# Side-chain changes in a minibinder against lasso peptide biosynthesis B2 protein

The target is the bacterial lasso peptide biosynthesis B2 protein.

Target sequence: MTRTAAVWLRRLRGLTLREVRLLAEAQVVLLACQYERWRRPVGELLGRAEPEPERRAPSREDRRIAEAVAWAVTRAARYGVFRPQCLVRSMAIQRMLRRRGITASRINVGVRRRNGEFEAHAWIELDGVVIGDSRQHVQTFTRLPDLRLVEF

Starting binder: SDEYYISLVENSSKETQKVIRESDSNEEIKKAIMKFVRTARTAIAKSEKAKKVAHKEYDKVNPFNDSQ

Computed backbone of the complex, before any changes:
């Protein structure tokens, strides 16, 4: 009996035009990344996800942008037209950051055995800080250091 | 020959998948996956035909198994 339509209407009206545009972009980018996931081997996608060399630590503004991007992708993935996997979400965050000149991000992969179940998980870090995922959840995985199939 | 490198990758993949299924050690699983990656890189460097196989087998040993 605590459910009220007025609360939901206020939350909908709280979105700025910029937030709406960011959510729309996130949904489009998620679809594009899902398409790439279907068309390309994972090893190639992870090779493309390496940060550019010579990048400096992200500025305070870069981190603010990254928080907004991660917020948008996470919301679009949860409430959008499909439910993308962790790799696709990480790819979408990275693409949106790169479009904004933020190139220090890295997609990481980890593995764990828990209750007899093998799991693999992908997440994105910006200069070593996890974004768009739970740090506590990520920490339960053993990180694989270099999964690129092609190095040069 | 190309068949040698294709076989090398496929056998390494089978071995790695066995470790993933049977090991209780995250470190052992990590080591097995990293050994596979090194084997795949060698095969890709030596055989273009092995490249496609290596990518396919990679997906079996490092799966993001949210796909149906």
């Amino acid at each position: 009996m605590t459910r009220t339509a007025a609360v939901w209407l206020r939350r909908l009206r709280g979105l700025t035009l910029r937030e709406v545009r960011l959510l729309a972009e996130a949904q489009v980018v998620l679809l594009a990344c899902q398409y790439e996931r279907w068309r390309r081997p994972v090893g190639e996608l992870l090779g493309r996800a390496e940060p550019e060399p010579e990048r400096r630590a992200p500025s305070r503004e870069d981190r603010r942008i990254a928080e907004a991007v991660a917020w948008a992708v996470t919301r679009a993935a949860r409430y959008g037209v499909f439910r993308p996997q962790c790799l696709v979400r990480s790819m979408a965050i990275q693409r949106m950051l790169r479009r904004r000149g933020i190139t220090a991000s890295r997609i990481n992969v980890g593995v764990r055995r828990r209750n007899g179940e093998f799991e693999a998980h992908a997440w994105i870090e910006l200069d070593g800080v996890v974004i768009g995922d739970s740090r506590q959840h990520v920490q339960t995985f053993t990180r694989l250091p270099d999964l690129r199939l092609v190095e040069f | 020959s190309d068949e040698y490198y294709i076989s090398l990758v496929e056998n390494s993949s089978k071995e790695t998948q066995k470790v993933i299924r049977e090991s209780d050690s995250n470190e052992e699983i990590k080591k097995a996956i990293m050994k596979f990656v090194r084997t795949a890189r060698t095969a890709i460097a030596k055989s273009e035909k092995a490249k496609k196989v290596a990518h396919k087998e990679y997906d079996k040993v490092n799966p993001f198994n949210d796909s149906q």

All structures and outcomes here are computed predictions rather than measurements.

## 1. p.Lys30Ala and p.Phe64Leu

Binder Lys30, in helix 2, rests against target Thr142 and Leu144. Phe64, in the binder's C-terminal loop, sits among target Val42, Leu87, Val109, His121 and Ala122.

The mutant comes out ahead in the prediction and becomes the running best. Ala30 only grazes the target, while Leu64 keeps the ring's partners and adds target Ala120. Leucine may fit this largely hydrophobic pocket better, though the pair cannot show which change helps.

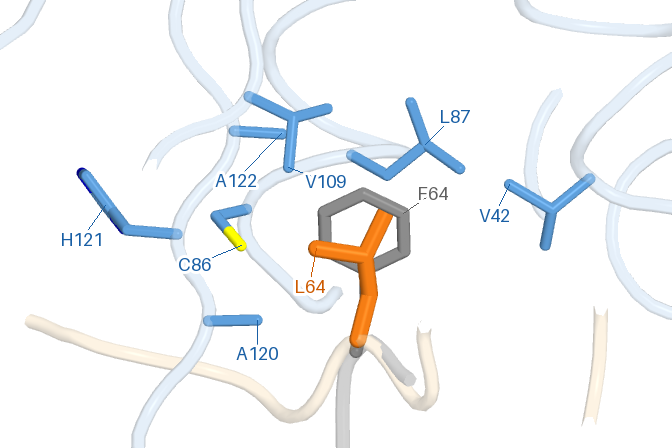
Close-up of p.Phe64Leu, with the old side chain gray, the new one orange and target residues, including Leu87, Val109 and Ala120, blue. In every panel, a dashed line is a polar contact in that particular model; only those that persist from model to model count as bonds in the text.

## 2. p.Glu22Phe and p.Ala30Ile

Binder Glu22, in helix 1, brushes target Arg113, and binder Ala30 just reaches target Val111, Thr142 and Leu144.

Predicted affinity is far lower, and both changes are dropped. The mutant has no reliable placement, so its contacts offer no explanation.

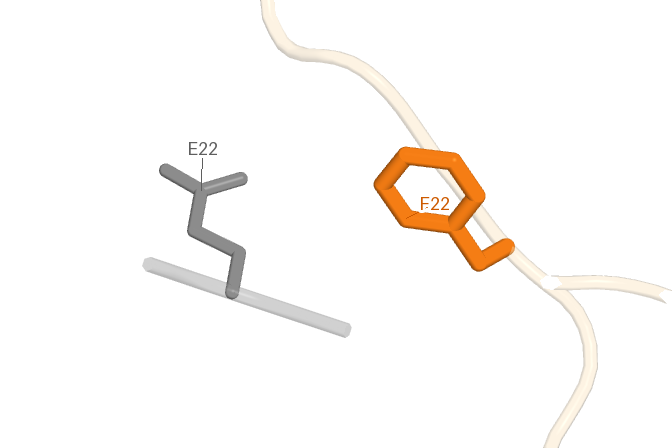
The p.Glu22Phe change on the earlier pose, with no target residue near enough to draw.

## 3. p.Tyr58Leu

In helix 3, binder Tyr58 lies against target Val42, Gly43 and Leu149 and hydrogen-bonds to the target's Leu147 backbone.

Predicted affinity is about unchanged, so tyrosine stays. Leu58 meets target Gly43 and Leu46 in a shifted pose, where binder Arg41 and Asp59 gain hydrogen bonds to the target backbone. These may offset the lost tyrosine bond.

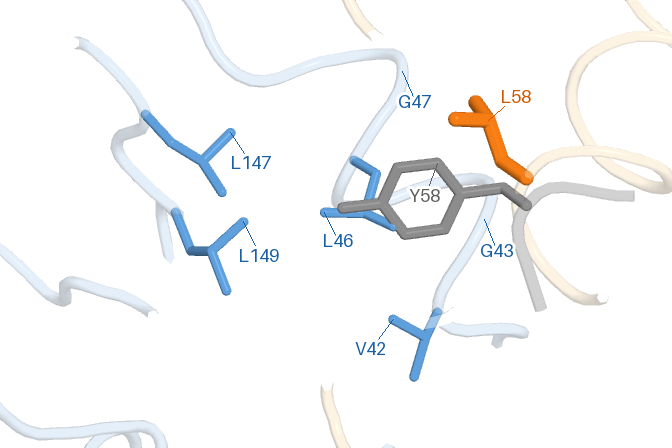
The p.Tyr58Leu change beside target Val42, Gly43, Leu46 and Leu147.

## 4. p.Ser23Asn and p.Ile33Leu

The backbone of binder Ser23, in the loop after helix 1, hydrogen-bonds to target Arg113. In helix 2, binder Ile33 leans on target Leu144.

The modelled interface deteriorates, and neither change is kept. Both new residues retain those contacts, although binder Arg41 slips off target Leu149. The contacts at the changed sites do not explain the decline.

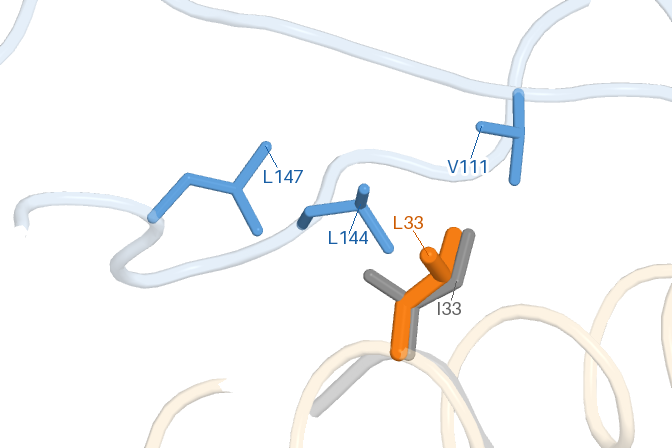
The p.Ile33Leu change near target Val111, Leu144 and Leu147.

## 5. p.Ile20Lys, p.Glu22Asp and p.Asp59Glu

Binder Ile20, in helix 1, touches target Phe118 and bonds through its backbone to target Arg113, which binder Glu22 skims. In helix 3, binder Asp59 hydrogen-bonds to the backbone of target Val42.

This mutant falls far behind in the prediction and is discarded. No dependable pose emerges. Placing a charge in the hydrophobic contact with Phe118 could be costly, but the other changes may also contribute.

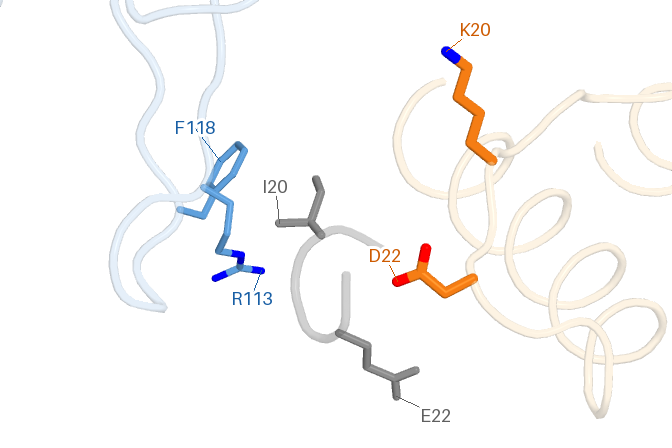
The p.Ile20Lys and p.Glu22Asp changes on the earlier pose, with target Arg113 and Phe118.

## 6. p.Ile20Leu, p.Asn26Tyr and p.Ile29Leu

Binder Ile20 and Ile29, from helices 1 and 2, both contact target Phe118. Early in helix 2, binder Asn26 lies against target Arg112 and hydrogen-bonds to the neighbouring Arg113 backbone.

The mutant is predicted to bind much more weakly, so the running best stands. Its position on the target is uncertain. Tyrosine may be too long to preserve the hydrogen bond, or the leucines may fit poorly around Phe118.

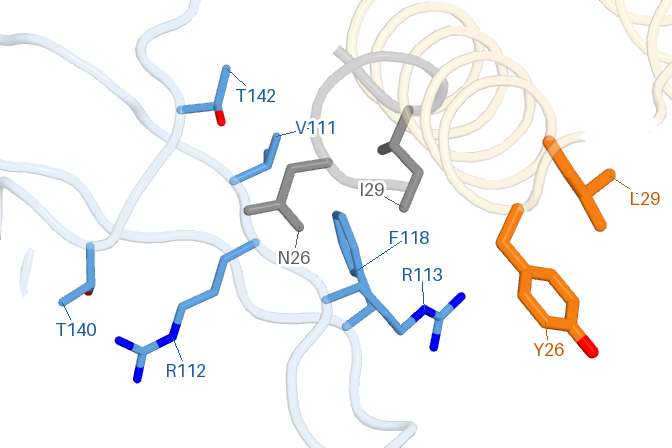
The p.Asn26Tyr and p.Ile29Leu changes on the earlier pose, near target Arg112, Arg113 and Phe118.

## 7. p.Asn26Asp, p.Tyr58Leu and p.Asn62Leu

Binder Asn26 engages target Arg112 and Arg113, and binder Tyr58 spans target Val42, Gly43, Leu147 and Leu149. In the C-terminal loop, binder Asn62 scarcely reaches target Val42, Val109, Ala120 and Leu147.

Predicted affinity increases, and all three changes carry forward. Asp26 keeps the same partners, Leu58 meets target Val42 and Leu46, and Leu62 settles against target Val109 and Leu144. Binder Asp59 also gains a salt bridge to target Arg37. Replacing a polar amide with leucine at a hydrophobic patch plausibly helps, although that change is not isolated.

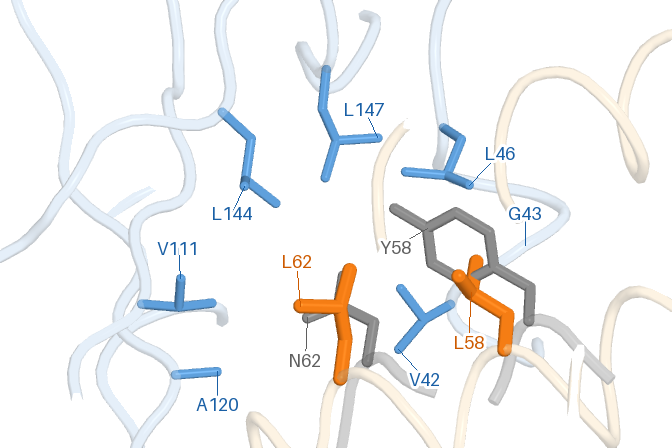
The p.Tyr58Leu and p.Asn62Leu changes among target Val42, Leu46, Leu144 and Leu147.

## 8. p.Arg21Glu

Binder Arg21, in helix 1, makes only glancing contact with target Arg113.

The modelled interface improves, making this the running best. Glu21 hydrogen-bonds to Arg113 through its backbone, while the salt bridge from binder Asp59 to target Arg37 disappears. Swapping positive for negative charge near an arginine probably relieves repulsion, even though Glu21 forms no salt bridge.

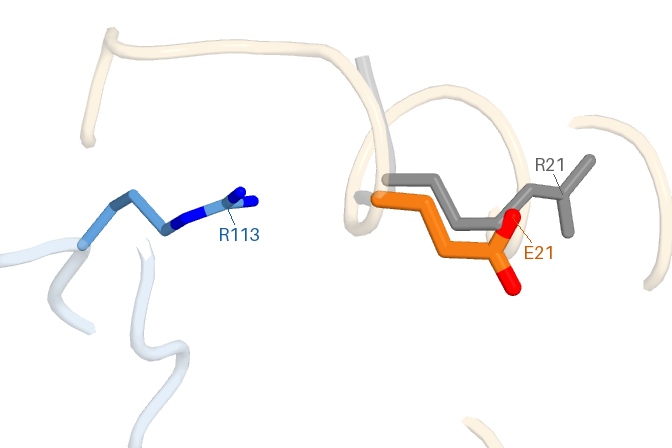
The p.Arg21Glu change beside target Arg113.

## 9. p.Asp66Tyr

Near the binder's C terminus, loop residue Asp66 brushes target Gln85.

The prediction puts the mutant roughly level with the running best, and aspartate remains. Tyr66 touches Gln85 just as lightly, suggesting that this peripheral position offers a ring little to grip.

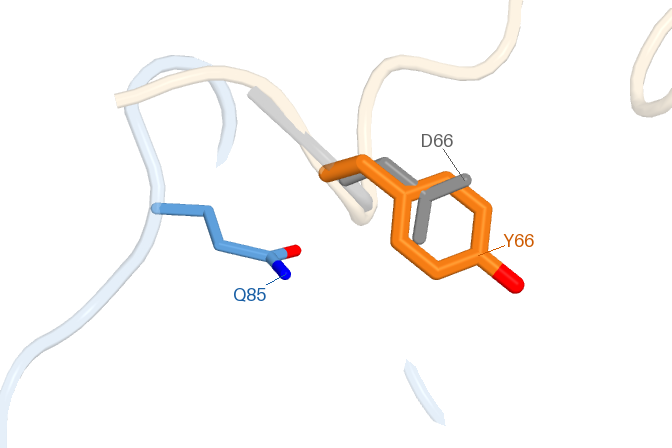
The p.Asp66Tyr change beside target Gln85.

## 10. p.Leu62Phe

In the running best, binder Leu62 nestles against target Leu144 and Leu147.

Predicted affinity decreases, so leucine is retained. Phe62 additionally reaches target Val109, Val111 and Ala120, but binder Leu64 loses Val109, and binder Asn65 loses hydrogen bonds to target Arg37 and Gln85. The larger ring seems to gain its contacts at the expense of the rest of the loop.

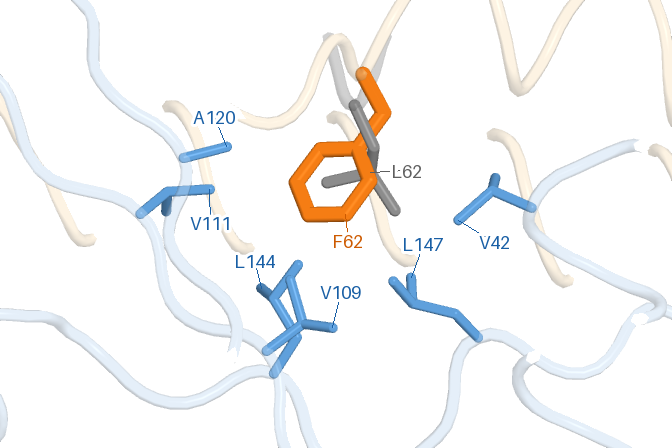
The p.Leu62Phe change among target Val109, Val111, Ala120, Leu144 and Leu147.

## 11. p.Asp26Asn, p.Leu62Ile and p.Leu64Phe

Binder Asp26 holds target Arg112 and Arg113. In the binder's loop, Leu62 covers target Leu144 and Leu147, while Leu64 occupies the pocket of target Leu87, Val109 and Ala120 to Ala122.

The mutant comes out behind in the prediction and is set aside. Asn26 keeps its partners, Ile62 loses Leu147, and Phe64 adds target Val42 and a backbone bond to target Gln85. Binder Ser23 also loses its bond to Arg113. The loop may prefer leucine's shape, but no single change can be blamed.

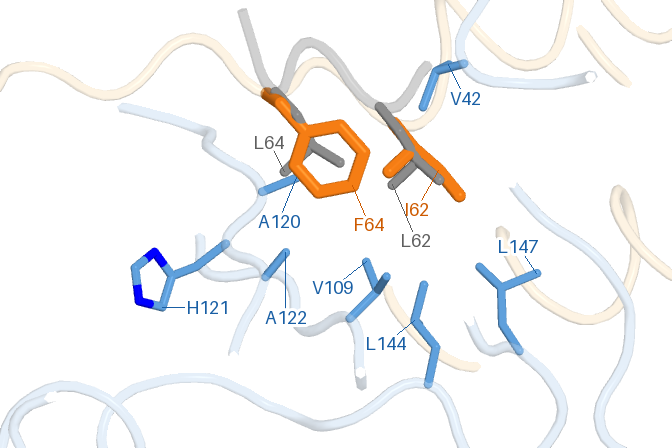
The p.Leu64Phe and p.Leu62Ile changes with target Val109, His121, Leu144 and Leu147.

## 12. p.Ile44Ala

Binder Ile44, in helix 2, rests on target Leu149 and Val150.

Predicted affinity hardly moves, and the running best is unchanged. Ala44 has no lasting target contact, so the isoleucine's packing apparently contributes little.

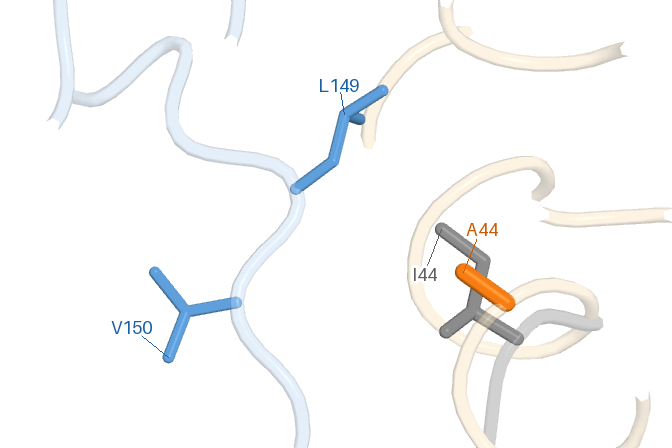
The p.Ile44Ala change near target Leu149 and Val150.

## 13. p.Asp26Asn, p.His55Tyr and p.Leu64Phe

Binder His55, in helix 3, contacts target Pro41, Gly43, Glu44 and Leu149. Binder Asp26 meets target Arg112 and Arg113, and binder Leu64 fills the pocket around target Val109.

Binding is predicted to be weaker, and none of the changes is adopted. Tyr55 retains only Pro41 and Gly43, Asn26 behaves as before, and Phe64 adds target Val42 and Cys86. Binder Asn65 loses its bond to target Arg37. The reversions at 26 and 64 are shared with mutant 11, casting suspicion on them without separating them.

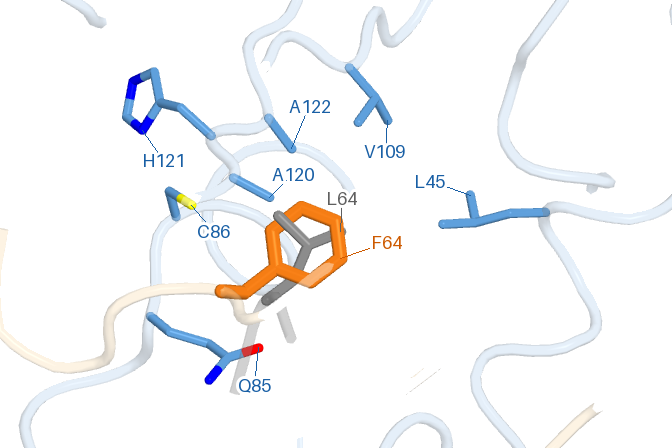
The p.Leu64Phe change among target Cys86, Val109, Ala120 and His121.

## 14. p.Leu62Lys

Binder Leu62 faces the nonpolar side chains of target Leu144 and Leu147.

The modelled interface deteriorates sharply, and leucine stays. Lys62 contacts target Phe118 instead, and as the pose shifts, binder Leu58 and Leu64 lose target Val42 and Leu87, respectively. The likely cause is the cost of burying a charge on a hydrophobic surface.

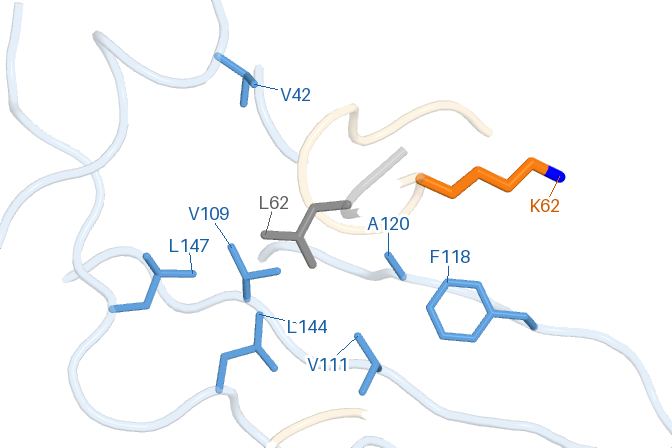
The p.Leu62Lys change with target Phe118, Leu144 and Leu147.

## 15. p.Arg41Phe and p.Asp66Glu

From helix 2, binder Arg41 forms a salt bridge with target Asp146, hydrogen-bonds to the backbones of target Asp146 and Arg148, and leans on target Leu149. Binder Asp66 skims target Gln85.

Predicted affinity decreases steeply, and the pair is dropped. Phe41 lies against target Leu46, Gly47, Arg48 and Leu147, while Glu66 bonds backbone to backbone with target Cys86. A phenyl ring cannot replace arginine's polar network, which is the likelier source of the loss.

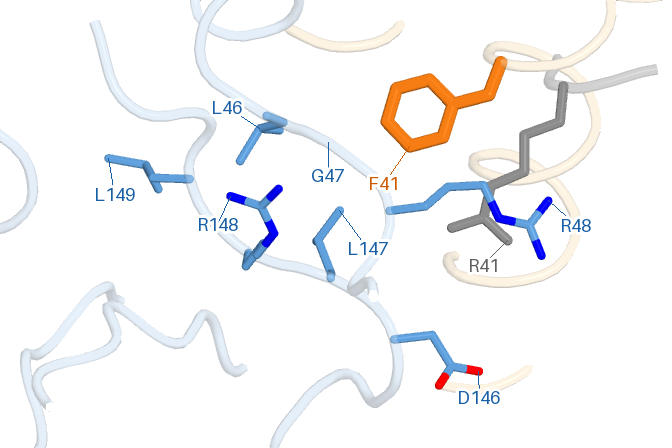
The p.Arg41Phe change near target Leu46, Arg48, Asp146 and Arg148.

## 16. p.Glu22Leu and p.Asp26Ser

Binder Glu22 grazes target Arg113. Binder Asp26 bonds to that arginine's backbone and rests on target Arg112.

Predicted affinity stays about the same, and neither change carries forward. Leu22 remains marginal, while Ser26 gives up Arg112 but keeps the hydrogen bond. That bond may matter more than a negative charge here.

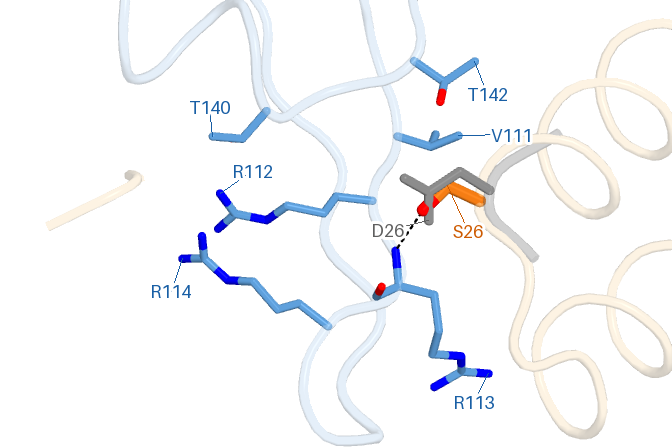
The p.Asp26Ser change beside target Arg112, Arg113 and Thr142.

## 17. p.Arg41Ala and p.Gln68Ala

Binder Arg41 grips target Asp146, Arg148 and Leu149, whereas the binder's last residue, Gln68, just reaches target Arg89.

The mutant is predicted to bind more weakly and is not kept. Ala41 only brushes target Val150, Ala68 has no persistent partner, and binder Asn65 loses its hydrogen bonds. Together with mutant 15, this points to the arginine's network, though neither mutant tests it alone.

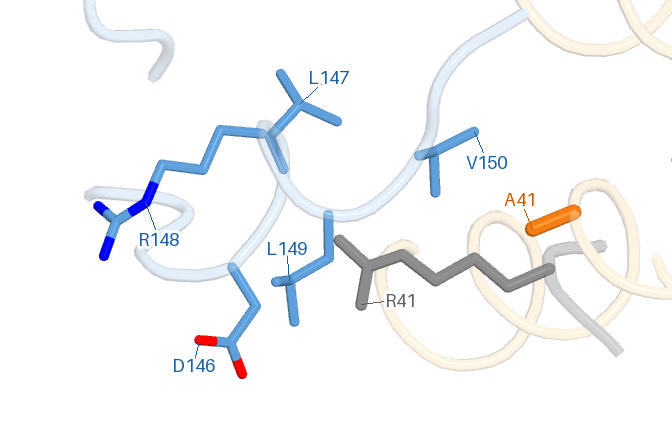
The p.Arg41Ala change with target Asp146, Arg148, Leu149 and Val150.

## 18. p.Glu22Asp, p.Asp26His and p.Lys51Glu

Binder Glu22 lightly touches target Arg113, and binder Asp26 engages target Arg112 and Arg113. In helix 3, binder Lys51 lies against target Val150.

Predicted affinity is lower, leaving the running best in place. His26 keeps the backbone bond and adds one to target Thr142, but Asp22 and Glu51 make no stable contact. Binder Arg41 also leaves target Leu149 and approaches target Arg48. Lost packing and repulsion between these arginines may outweigh the new bond.

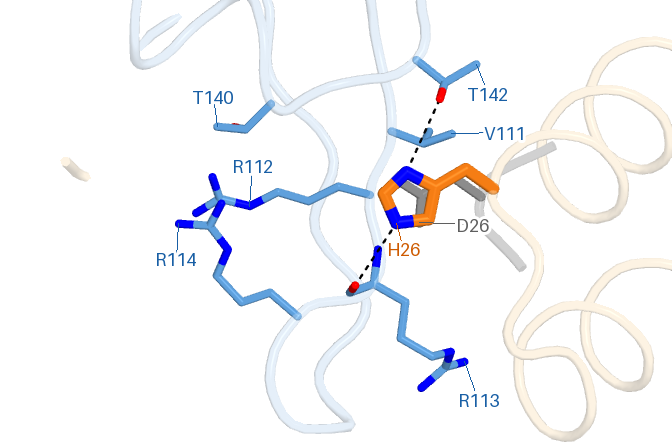
The p.Asp26His change near target Arg112, Arg113 and Thr142.

## 19. p.Ala30Lys

Binder Ala30 sits at the limit of contact with target Val111, Thr142 and Leu144.

Restoring lysine leaves predicted affinity essentially unchanged, so alanine remains. Lys30 rests on Thr142 and Leu144 again, with no net benefit. This suggests that the gain in mutant 1 comes mainly from p.Phe64Leu, although the surrounding sequence now differs.

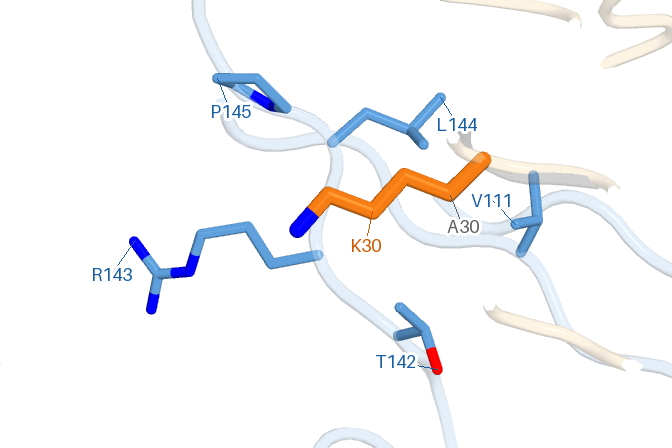
The p.Ala30Lys change beside target Val111, Thr142 and Leu144.

## The overall best and what the target wants

Mutant 8 is the overall best, far ahead of the start in the prediction and with a confidently modelled interface. It carries p.Arg21Glu, p.Asn26Asp, p.Lys30Ala, p.Tyr58Leu, p.Asn62Leu and p.Phe64Leu.

Final binder: SDEYYISLVENSSKETQKVIEESDSDEEIAKAIMKFVRTARTAIAKSEKAKKVAHKELDKVLPLNDSQ

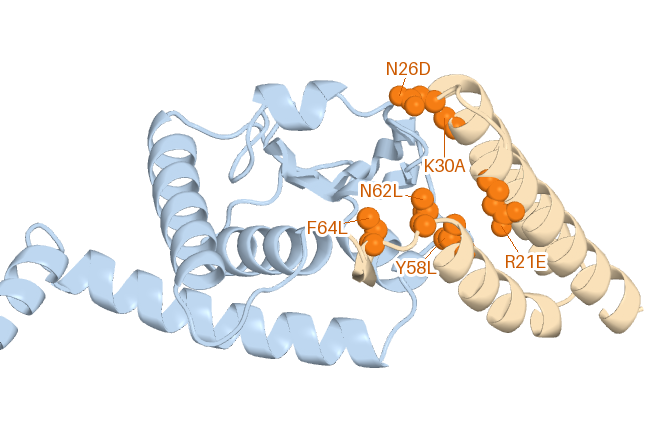
The whole final complex, with the target pale blue, the binder pale orange and side chains that differ from the start as orange spheres.

The predictions favor medium-sized hydrophobic side chains in the binder's C-terminal loop: leucine at 62 against target Leu144 and Leu147, and probably leucine at 64 in the pocket around target Val109. Around these, they favor binder Arg41 facing target Asp146, glutamate over arginine at binder position 21 near target Arg113, and a small hydrogen-bonding residue, aspartate or serine, at binder position 26.

Binder positions 30, 44, 58 and 66 tolerate the single changes tried. Binder Ile20, Ile29, Ile33, His55 and Asp59 are prudent to keep, though the evidence comes only from combined changes. The predictions disfavor lysine or phenylalanine at 62, and apparently the removal of Arg41. A bulkier side chain that touches more of the target is best avoided when it loosens its neighbours' hold.